Student: The target is glycine cleavage system H protein 1 from Clostridia: MKVLEDLYYSKDHVWVKVEGDKAYIGITDYAQDSLGDAEYIELPEVGTEFTAGDVLGVIESAKAASDVYIPVDGEVIEVNNAVAEDPSLVNSDPYGSWLVAVRLKDKAQVEKLMKAEEYKKFLET

The starting minibinder is: FREEIRRLSPSGRRLLREFALLMGEISRSGGKPSRASAERLRRLRAEVRDPYPPEERKLLWKLFTIAVDAANAGAIARFLAQ

This is the structural model for those sequences.
Amino acid sequence: MKVLEDLYYSKDHVWVKVEGDKAYIGITDYAQDSLGDAEYIELPEVGTEFTAGDVLGVIESAKAASDVYIPVDGEVIEVNNAVAEDPSLVNSDPYGSWLVAVRLKDKAQVEKLMKAEEYKKFLET
Amino acid sequence: FREEIRRLSPSGRRLLREFALLMGEISRSGGKPSRASAERLRRLRAEVRDPYPPEERKLLWKLFTIAVDAANAGAIARFLAQ
């Protein structure tokens, strides 16, 4: 399973890429492989405010449904409509297929997430 | 979306209408569903996955993707009410 070095990871297999006070959020290679071929992705509206642990969206396959748990507090400032219109992008390019971008409320929350080495070790359990 | 809706079964149209109404409700409530609305959405999505046949499932997913936008949800719900 591919794990990128410059991202943060949650126990729910969500990755976070920080750019200033903005964070891009998507699902990991492990998550897309476990889910199977994505058929539908449901994403929130721009302006939606989330608390860490909330469900930000859902990914459906013929095999399973997966809730996407947001690991940080934030307000949605961008939604990736290209991914919503072609859900298979999360399978072919999970780390390029961000789902939402949020304005972070507390950057310290990101520092509590796993880095790549911790996440690789987590996947082994 | 009107042509796609015409291709749905009667049960598929009822499902789409319920989804569209929920999307409008969630948007008016700040974009996060209540616990009850989240549970209803999970049931609607599970129904699309099973028992709809593959052709209608693809059509329902396409229409759900359109209906996620609150303006489109309203238009879809009004069209289905006729």
């Amino acid at each position: 399973m591919k794990v990128l070095e410059d991202l943060y990871y949650s126990k729910d297999h969500v990755w976070v890429k920080v750019e200033g006070d903005k964070a891009y959020i998507g699902i990991t290679d492990y998550a897309q492989d476990s889910l199977g071929d994505a058929e539908y992705i449901e994403l929130p509206e721009v302006g939606t405010e989330f608390t860490a642990g909330d469900v930000l969206g859902v990914i459906e396959s013929a095999k399973a449904a997966s809730d996407v748990y947001i690991p940080v507090d934030g307000e949605v400032i961008e939604v990736n409509n290209a991914v919503a219109e072609d859900p298979s992008l999360v399978n072919s390019d999970p780390y390029g297929s961000w789902l939402v971008a949020v304005r972070l409320k507390d950057k310290a929350q990101v520092e509590k997430l796993m880095k790549a080495e911790e996440y690789k070790k987590f996947l082994e359990t | 979306f009107r042509e796609e809706i015409r291709r749905l079964s009667p049960s598929g149209r009822r499902l789409l209408r319920e989804f569209a109404l929920l999307m409008g409700e969630i948007s008016r409530s700040g974009g996060k569903p209540s616990r009850a609305s989240a549970e209803r959405l999970r049931r609607l999505r599970a129904e699309v996955r099973d028992p709809y046949p593959p052709e209608e499932r693809k059509l329902l997913w396409k229409l759900f993707t359109i209906a996620v936008d609150a303006a489109n949800a309203g238009a879809i719900a009004r069209f289905l009410a006729q």

Where do they meet?

Tutor: On target strands and loops rich in acidic residues, including Glu39, Glu42, Glu45, Asp54 and Glu60, alongside Tyr40, Phe50 and Val58. All structures and binding effects here are model predictions, so experiments might show otherwise.

Student: What would you expect from F19A/K32F/R57Q in the first trial?

Tutor: Expect much weaker binding, with no reliable pose. Originally, binder Phe19 rests against target Glu42, Lys32 pairs with Asp54, and Arg57 with Glu39. These mutations remove a ring and positive charges together, so none can be singled out.

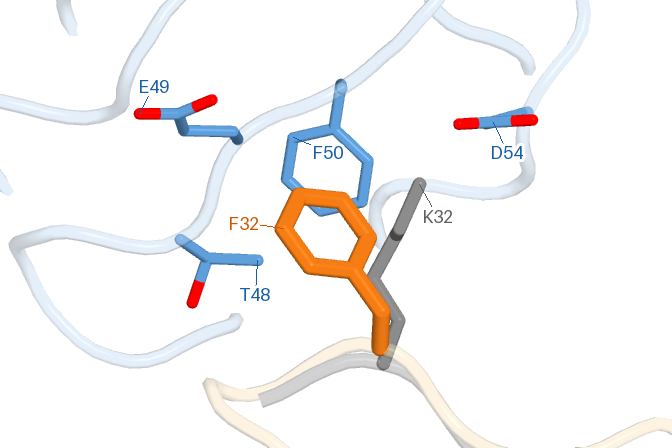
K32F overlaid on the earlier pose near Thr48, Glu49, Phe50 and Asp54, with the old side chain gray, the new orange and target residues blue. Here and below, any dashes link polar atoms that lie close in one sampled model; only those that persist from model to model count as bonds in the text.

Student: Does R49L make a better or a worse binder?

Tutor: A far worse one, as predicted, without a dependable pose. In helix 3, binder Arg49 forms a salt bridge with target Glu60 and touches Ala62. Leucine cannot make that bridge, which may matter in this design.

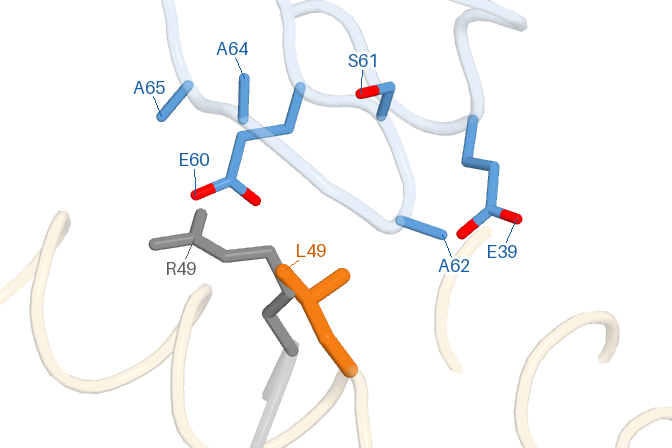
R49L near target Glu60 and Ala62.

Student: What is the net effect of G31I?

Tutor: A large predicted loss. Binder Gly31, in a loop, only grazes target Thr48. Isoleucine makes no lasting contact, and binder Phe19, Ser27 and Lys32 lose their contacts with Glu42, Glu45 and Thr48, respectively. The loop may need glycine's flexibility.

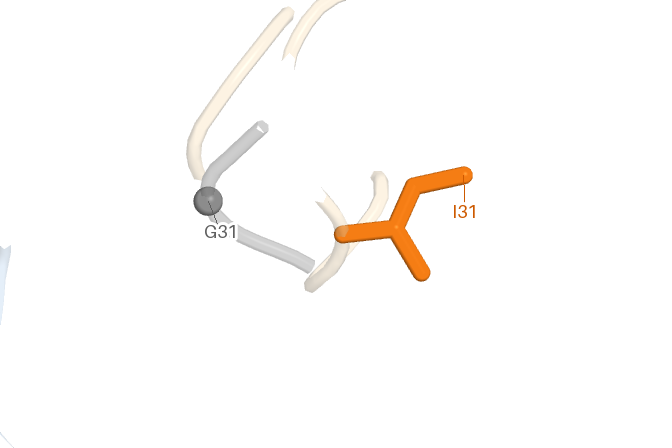
G31I, with the old binder overlaid on the new pose and no target residue close enough to draw.

Student: What should I expect from F19Q?

Tutor: Much weaker binding, the model suggests. The binder's helix 2 phenylalanine lies against target Glu42, whereas glutamine only brushes Tyr40 and Glu42. A broad nonpolar ring probably covers this spot better than a flexible amide.

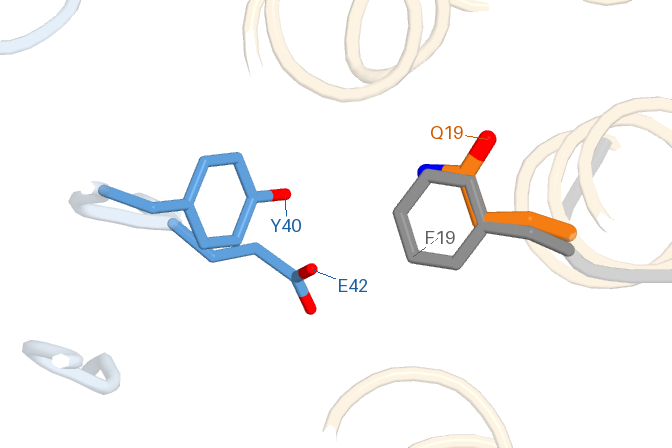
F19Q beside target Tyr40 and Glu42.

Student: Is the binder better or worse with P10R/E47R/D69R?

Tutor: Predicted to be better, so this becomes the running best. Binder loop residue 69 gains a hydrogen bond and packing with target Asn81, while 10 and 47 still make no stable contact. Binder Arg49 also gains hydrogen bonds to the Ser61 and Ala64 backbone, and Lys32 leaves Thr48. Added positive charge plausibly suits this acidic target, but no single mutation can take the credit.

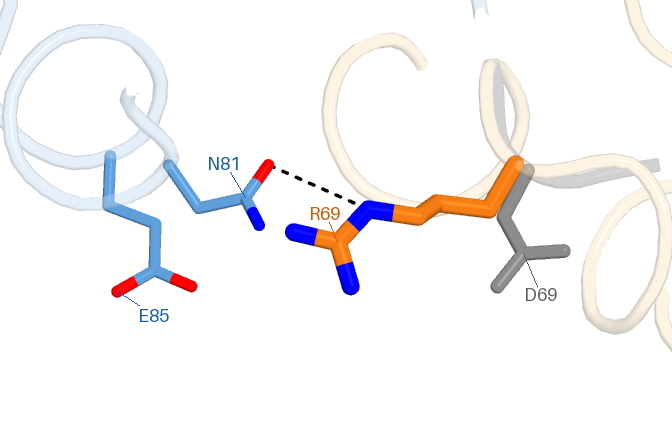
D69R near target Asn81 and Glu85.

Student: What is the net effect of adding I26R?

Tutor: A computed gain, and it carries forward. Binder Ile26, in helix 2, has no regular partner, but arginine reaches the backbone of target Leu43 with a hydrogen bond, a likely source of the improvement. Meanwhile, binder Trp61 hydrogen-bonds to Glu39, and Arg49 gives up its new backbone bonds.

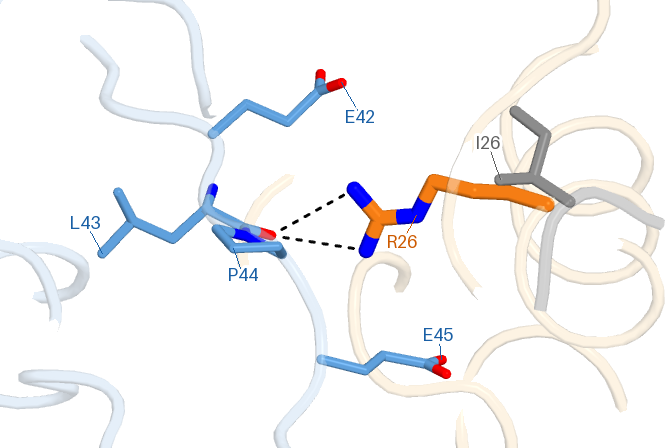
I26R near target Glu42, Leu43, Pro44 and Glu45.

Student: What would you expect from P51V?

Tutor: Expect stronger binding; this is the new running best. Neither residue at this helix 3 position steadily touches the target, and binder Trp61 loses its hydrogen bond to Glu39, so contacts don't explain the gain. Replacing proline might ease the helical backbone.

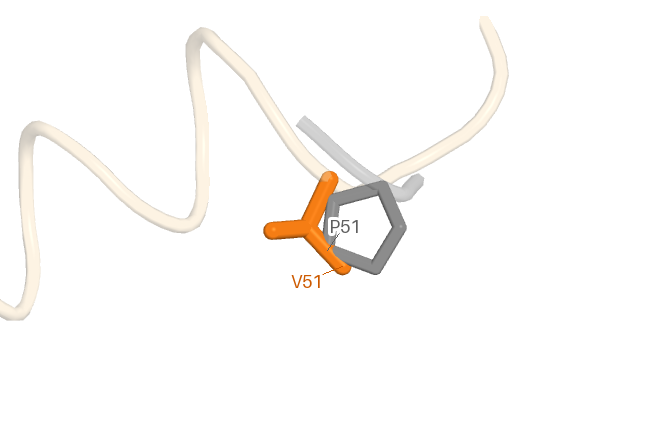
P51V, with no target residue close enough to draw.

Student: Does R69P make it better or worse?

Tutor: Neither; predicted binding stays comparable, and the running best stands. Binder Arg69 by now only skims target Asn81, and proline skims Glu45 instead, while binder Thr65 leaves Glu85. This arginine appears dispensable.

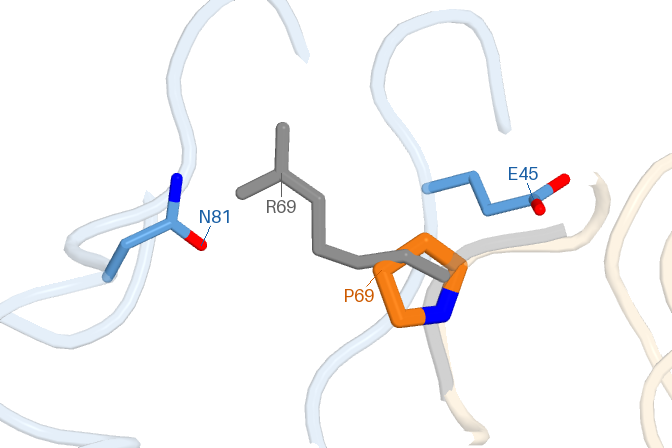
R69P with target Glu45 and Asn81.

Student: What is the net effect of R26N/G30R/R45K?

Tutor: A large computed loss, with no trustworthy pose. Binder Arg26 bonds to target Leu43, loop Gly30 grazes Thr48, and Arg45 in helix 3 bridges Glu42 and Glu60. Shortening the arginines or crowding the loop could each be responsible.

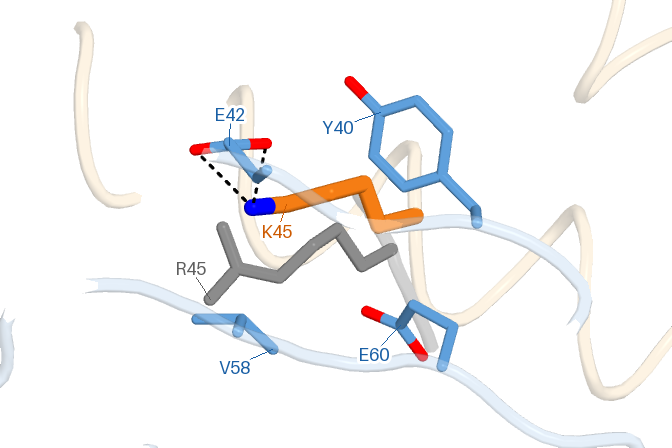
R45K near target Tyr40, Glu42, Val58 and Glu60.

Student: What would you expect if the running best took R49P?

Tutor: Expect roughly unchanged binding, so it isn't kept. Proline gives up the salt bridge to target Glu60, and binder Arg57 and Thr65 lose Glu39 and Glu85. Arg49's bridge therefore seems optional now. The contacts don't explain why leucine fares so poorly, though that trial uses the starting design.

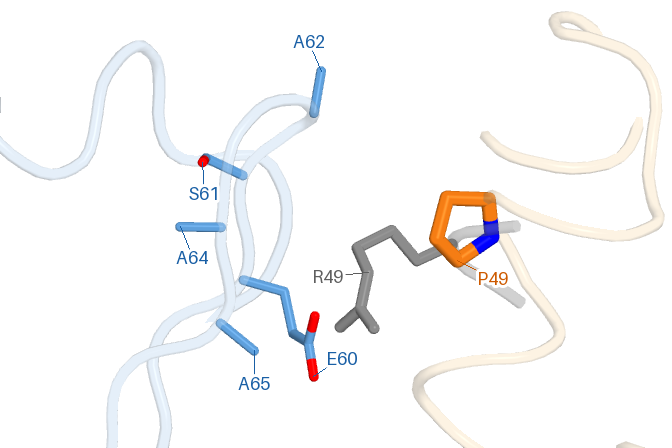
R49P near target Glu60, Ser61 and Ala62.

Student: Would R45Q give a better or a worse binder?

Tutor: A far worse one in the prediction, which finds no convincing pose. Binder Arg45 lies across target Tyr40, Val58 and Glu60 and forms salt bridges with Glu42 and Glu60. Shorter, neutral glutamine presumably cannot combine that reach with charge pairing.

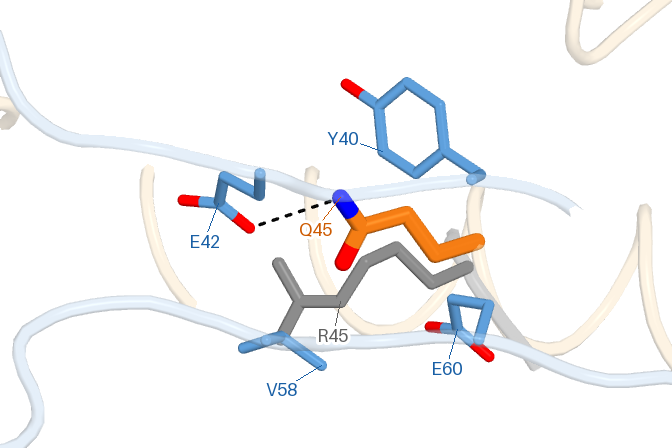
R45Q near target Tyr40, Glu42, Val58 and Glu60.

Student: What is the net effect of G31D?

Tutor: A large modelled loss. Glycine's slight touch on target Thr48 disappears, although binder Trp61 regains its bond to Glu39. With both isoleucine and aspartate faring badly, I infer that this loop needs glycine's small size or backbone freedom.

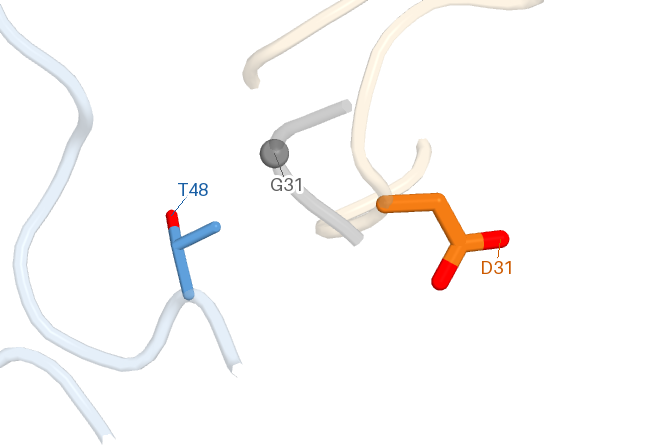
G31D near target Thr48.

Student: What should I expect from R49K?

Tutor: Expect about the same binding, leaving the running best in place. The binder's lysine keeps the salt bridge to target Glu60 and adds hydrogen bonds to the Ser61 and Ala64 backbone. Binder Trp61 bonds to Glu39, while Thr65 leaves Glu85. As with proline, changing contacts here makes little difference.

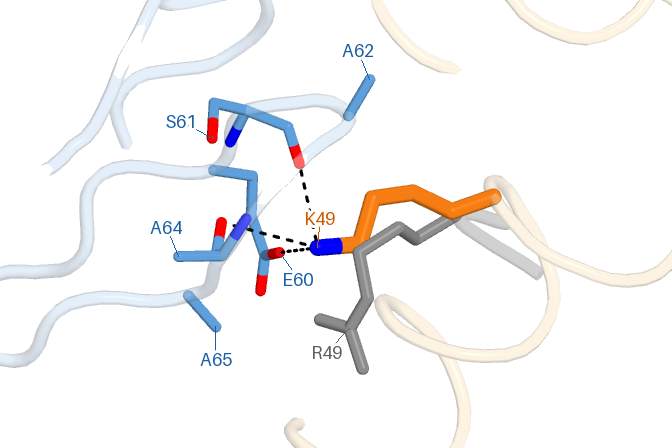
R49K near target Glu60, Ser61 and Ala64.

Student: Is F64S better or worse?

Tutor: Neither, by prediction, and it isn't adopted. In the binder's helix 4, serine still touches target Tyr40, so the ring seems unnecessary. Binder Trp61 bonds to Glu39, while Phe19 and Thr65 lose their packing on Glu42 and Glu85.

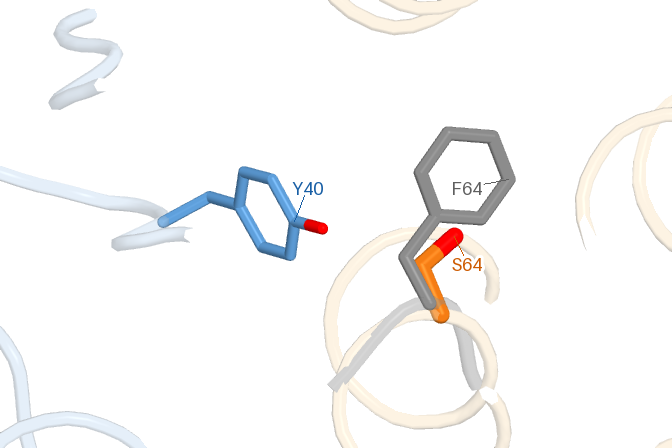
F64S beside target Tyr40.

Student: What is the net effect of F19N/R49N/F64L?

Tutor: A large predicted loss, with no credible pose. These binder positions normally meet target Glu42, Glu60 and Tyr40, respectively. Since 49 and 64 tolerate some substitutions and F19Q alone is damaging, I suspect F19N, but this trial cannot isolate it.

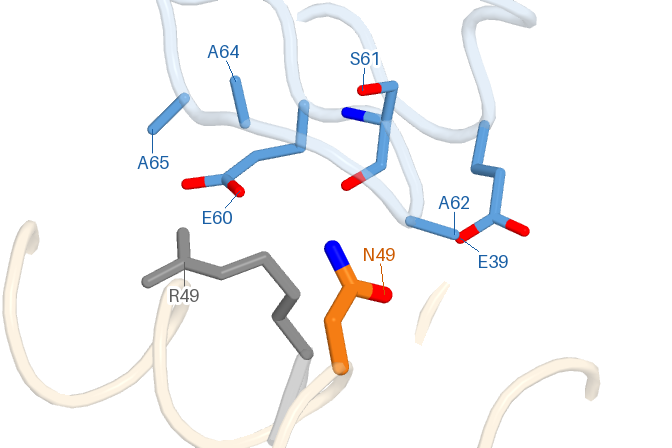
R49N overlaid on the earlier pose near target Glu39, Glu60 and Ala62.

Student: What would you expect from M23L?

Tutor: Expect little change in binding, so methionine stays. Binder Met23, in helix 2, scarcely reaches target Glu42, and leucine makes no consistent contact. This conservative swap probably has little to disturb.

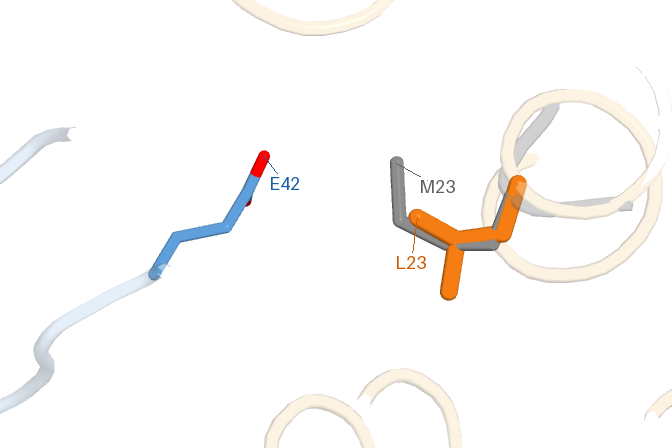
M23L near target Glu42.

Student: Does K32L make a better or a worse binder?

Tutor: A much worse one, the model predicts. In the binder's loop, leucine preserves packing against target Thr48 and Phe50 but loses the Asp54 salt bridge and the hydrogen bond to Glu49's backbone. Binder Arg26 pairing with Glu42 and Trp61 bonding to Glu39 don't compensate. Lysine's charged tip appears to be what counts.

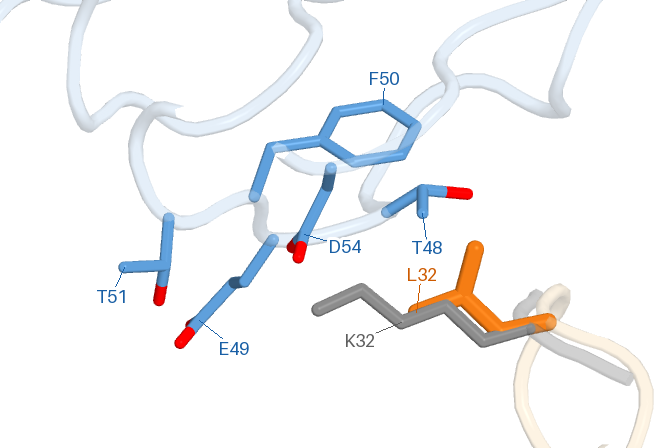
K32L near target Thr48, Glu49, Phe50 and Asp54.

Student: Which design is best overall?

Tutor: The one carrying P10R/I26R/E47R/P51V/D69R. It has a confidently modelled interface and is predicted to bind far better than the start: FREEIRRLSRSGRRLLREFALLMGERSRSGGKPSRASAERLRRLRARVRDVYPPEERKLLWKLFTIAVRAANAGAIARFLAQ

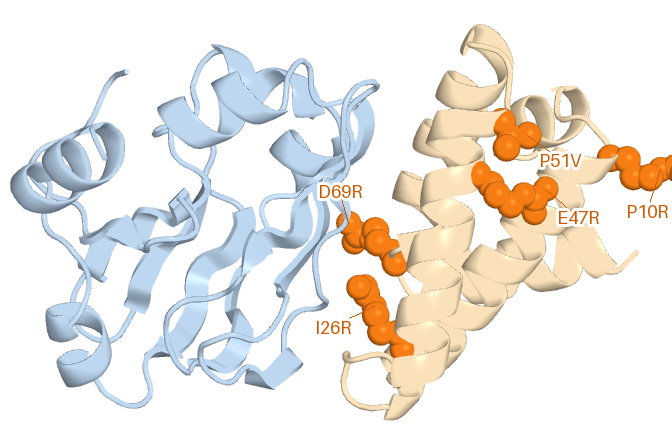
The final complex, with the target pale blue, the binder pale orange and side chains that differ from the start as orange spheres.

Student: So what does this target want from a binder?

Tutor: The predictions favor long, positive side chains that both pack and pair: binder Arg45 over target Tyr40 and Val58, bridging Glu42 and Glu60, and Lys32 against Thr48 and Phe50, bridging Asp54. They also favor phenylalanine at 19 beside Glu42, glycine at 31, arginine at 26 reaching the Leu43 backbone, and valine over proline at 51.

Binder Ser27, Arg57 and Trp61 add contacts with Glu45, Glu39 and Tyr40, but none is tested alone. Positions 23, 64 and 69 tolerate the single substitutions tried, while 49 accepts lysine or proline in the improved design but not leucine in the original. The predictions argue against neutralizing 32 or 45, putting a polar side chain at 19, or adding any side chain at 31.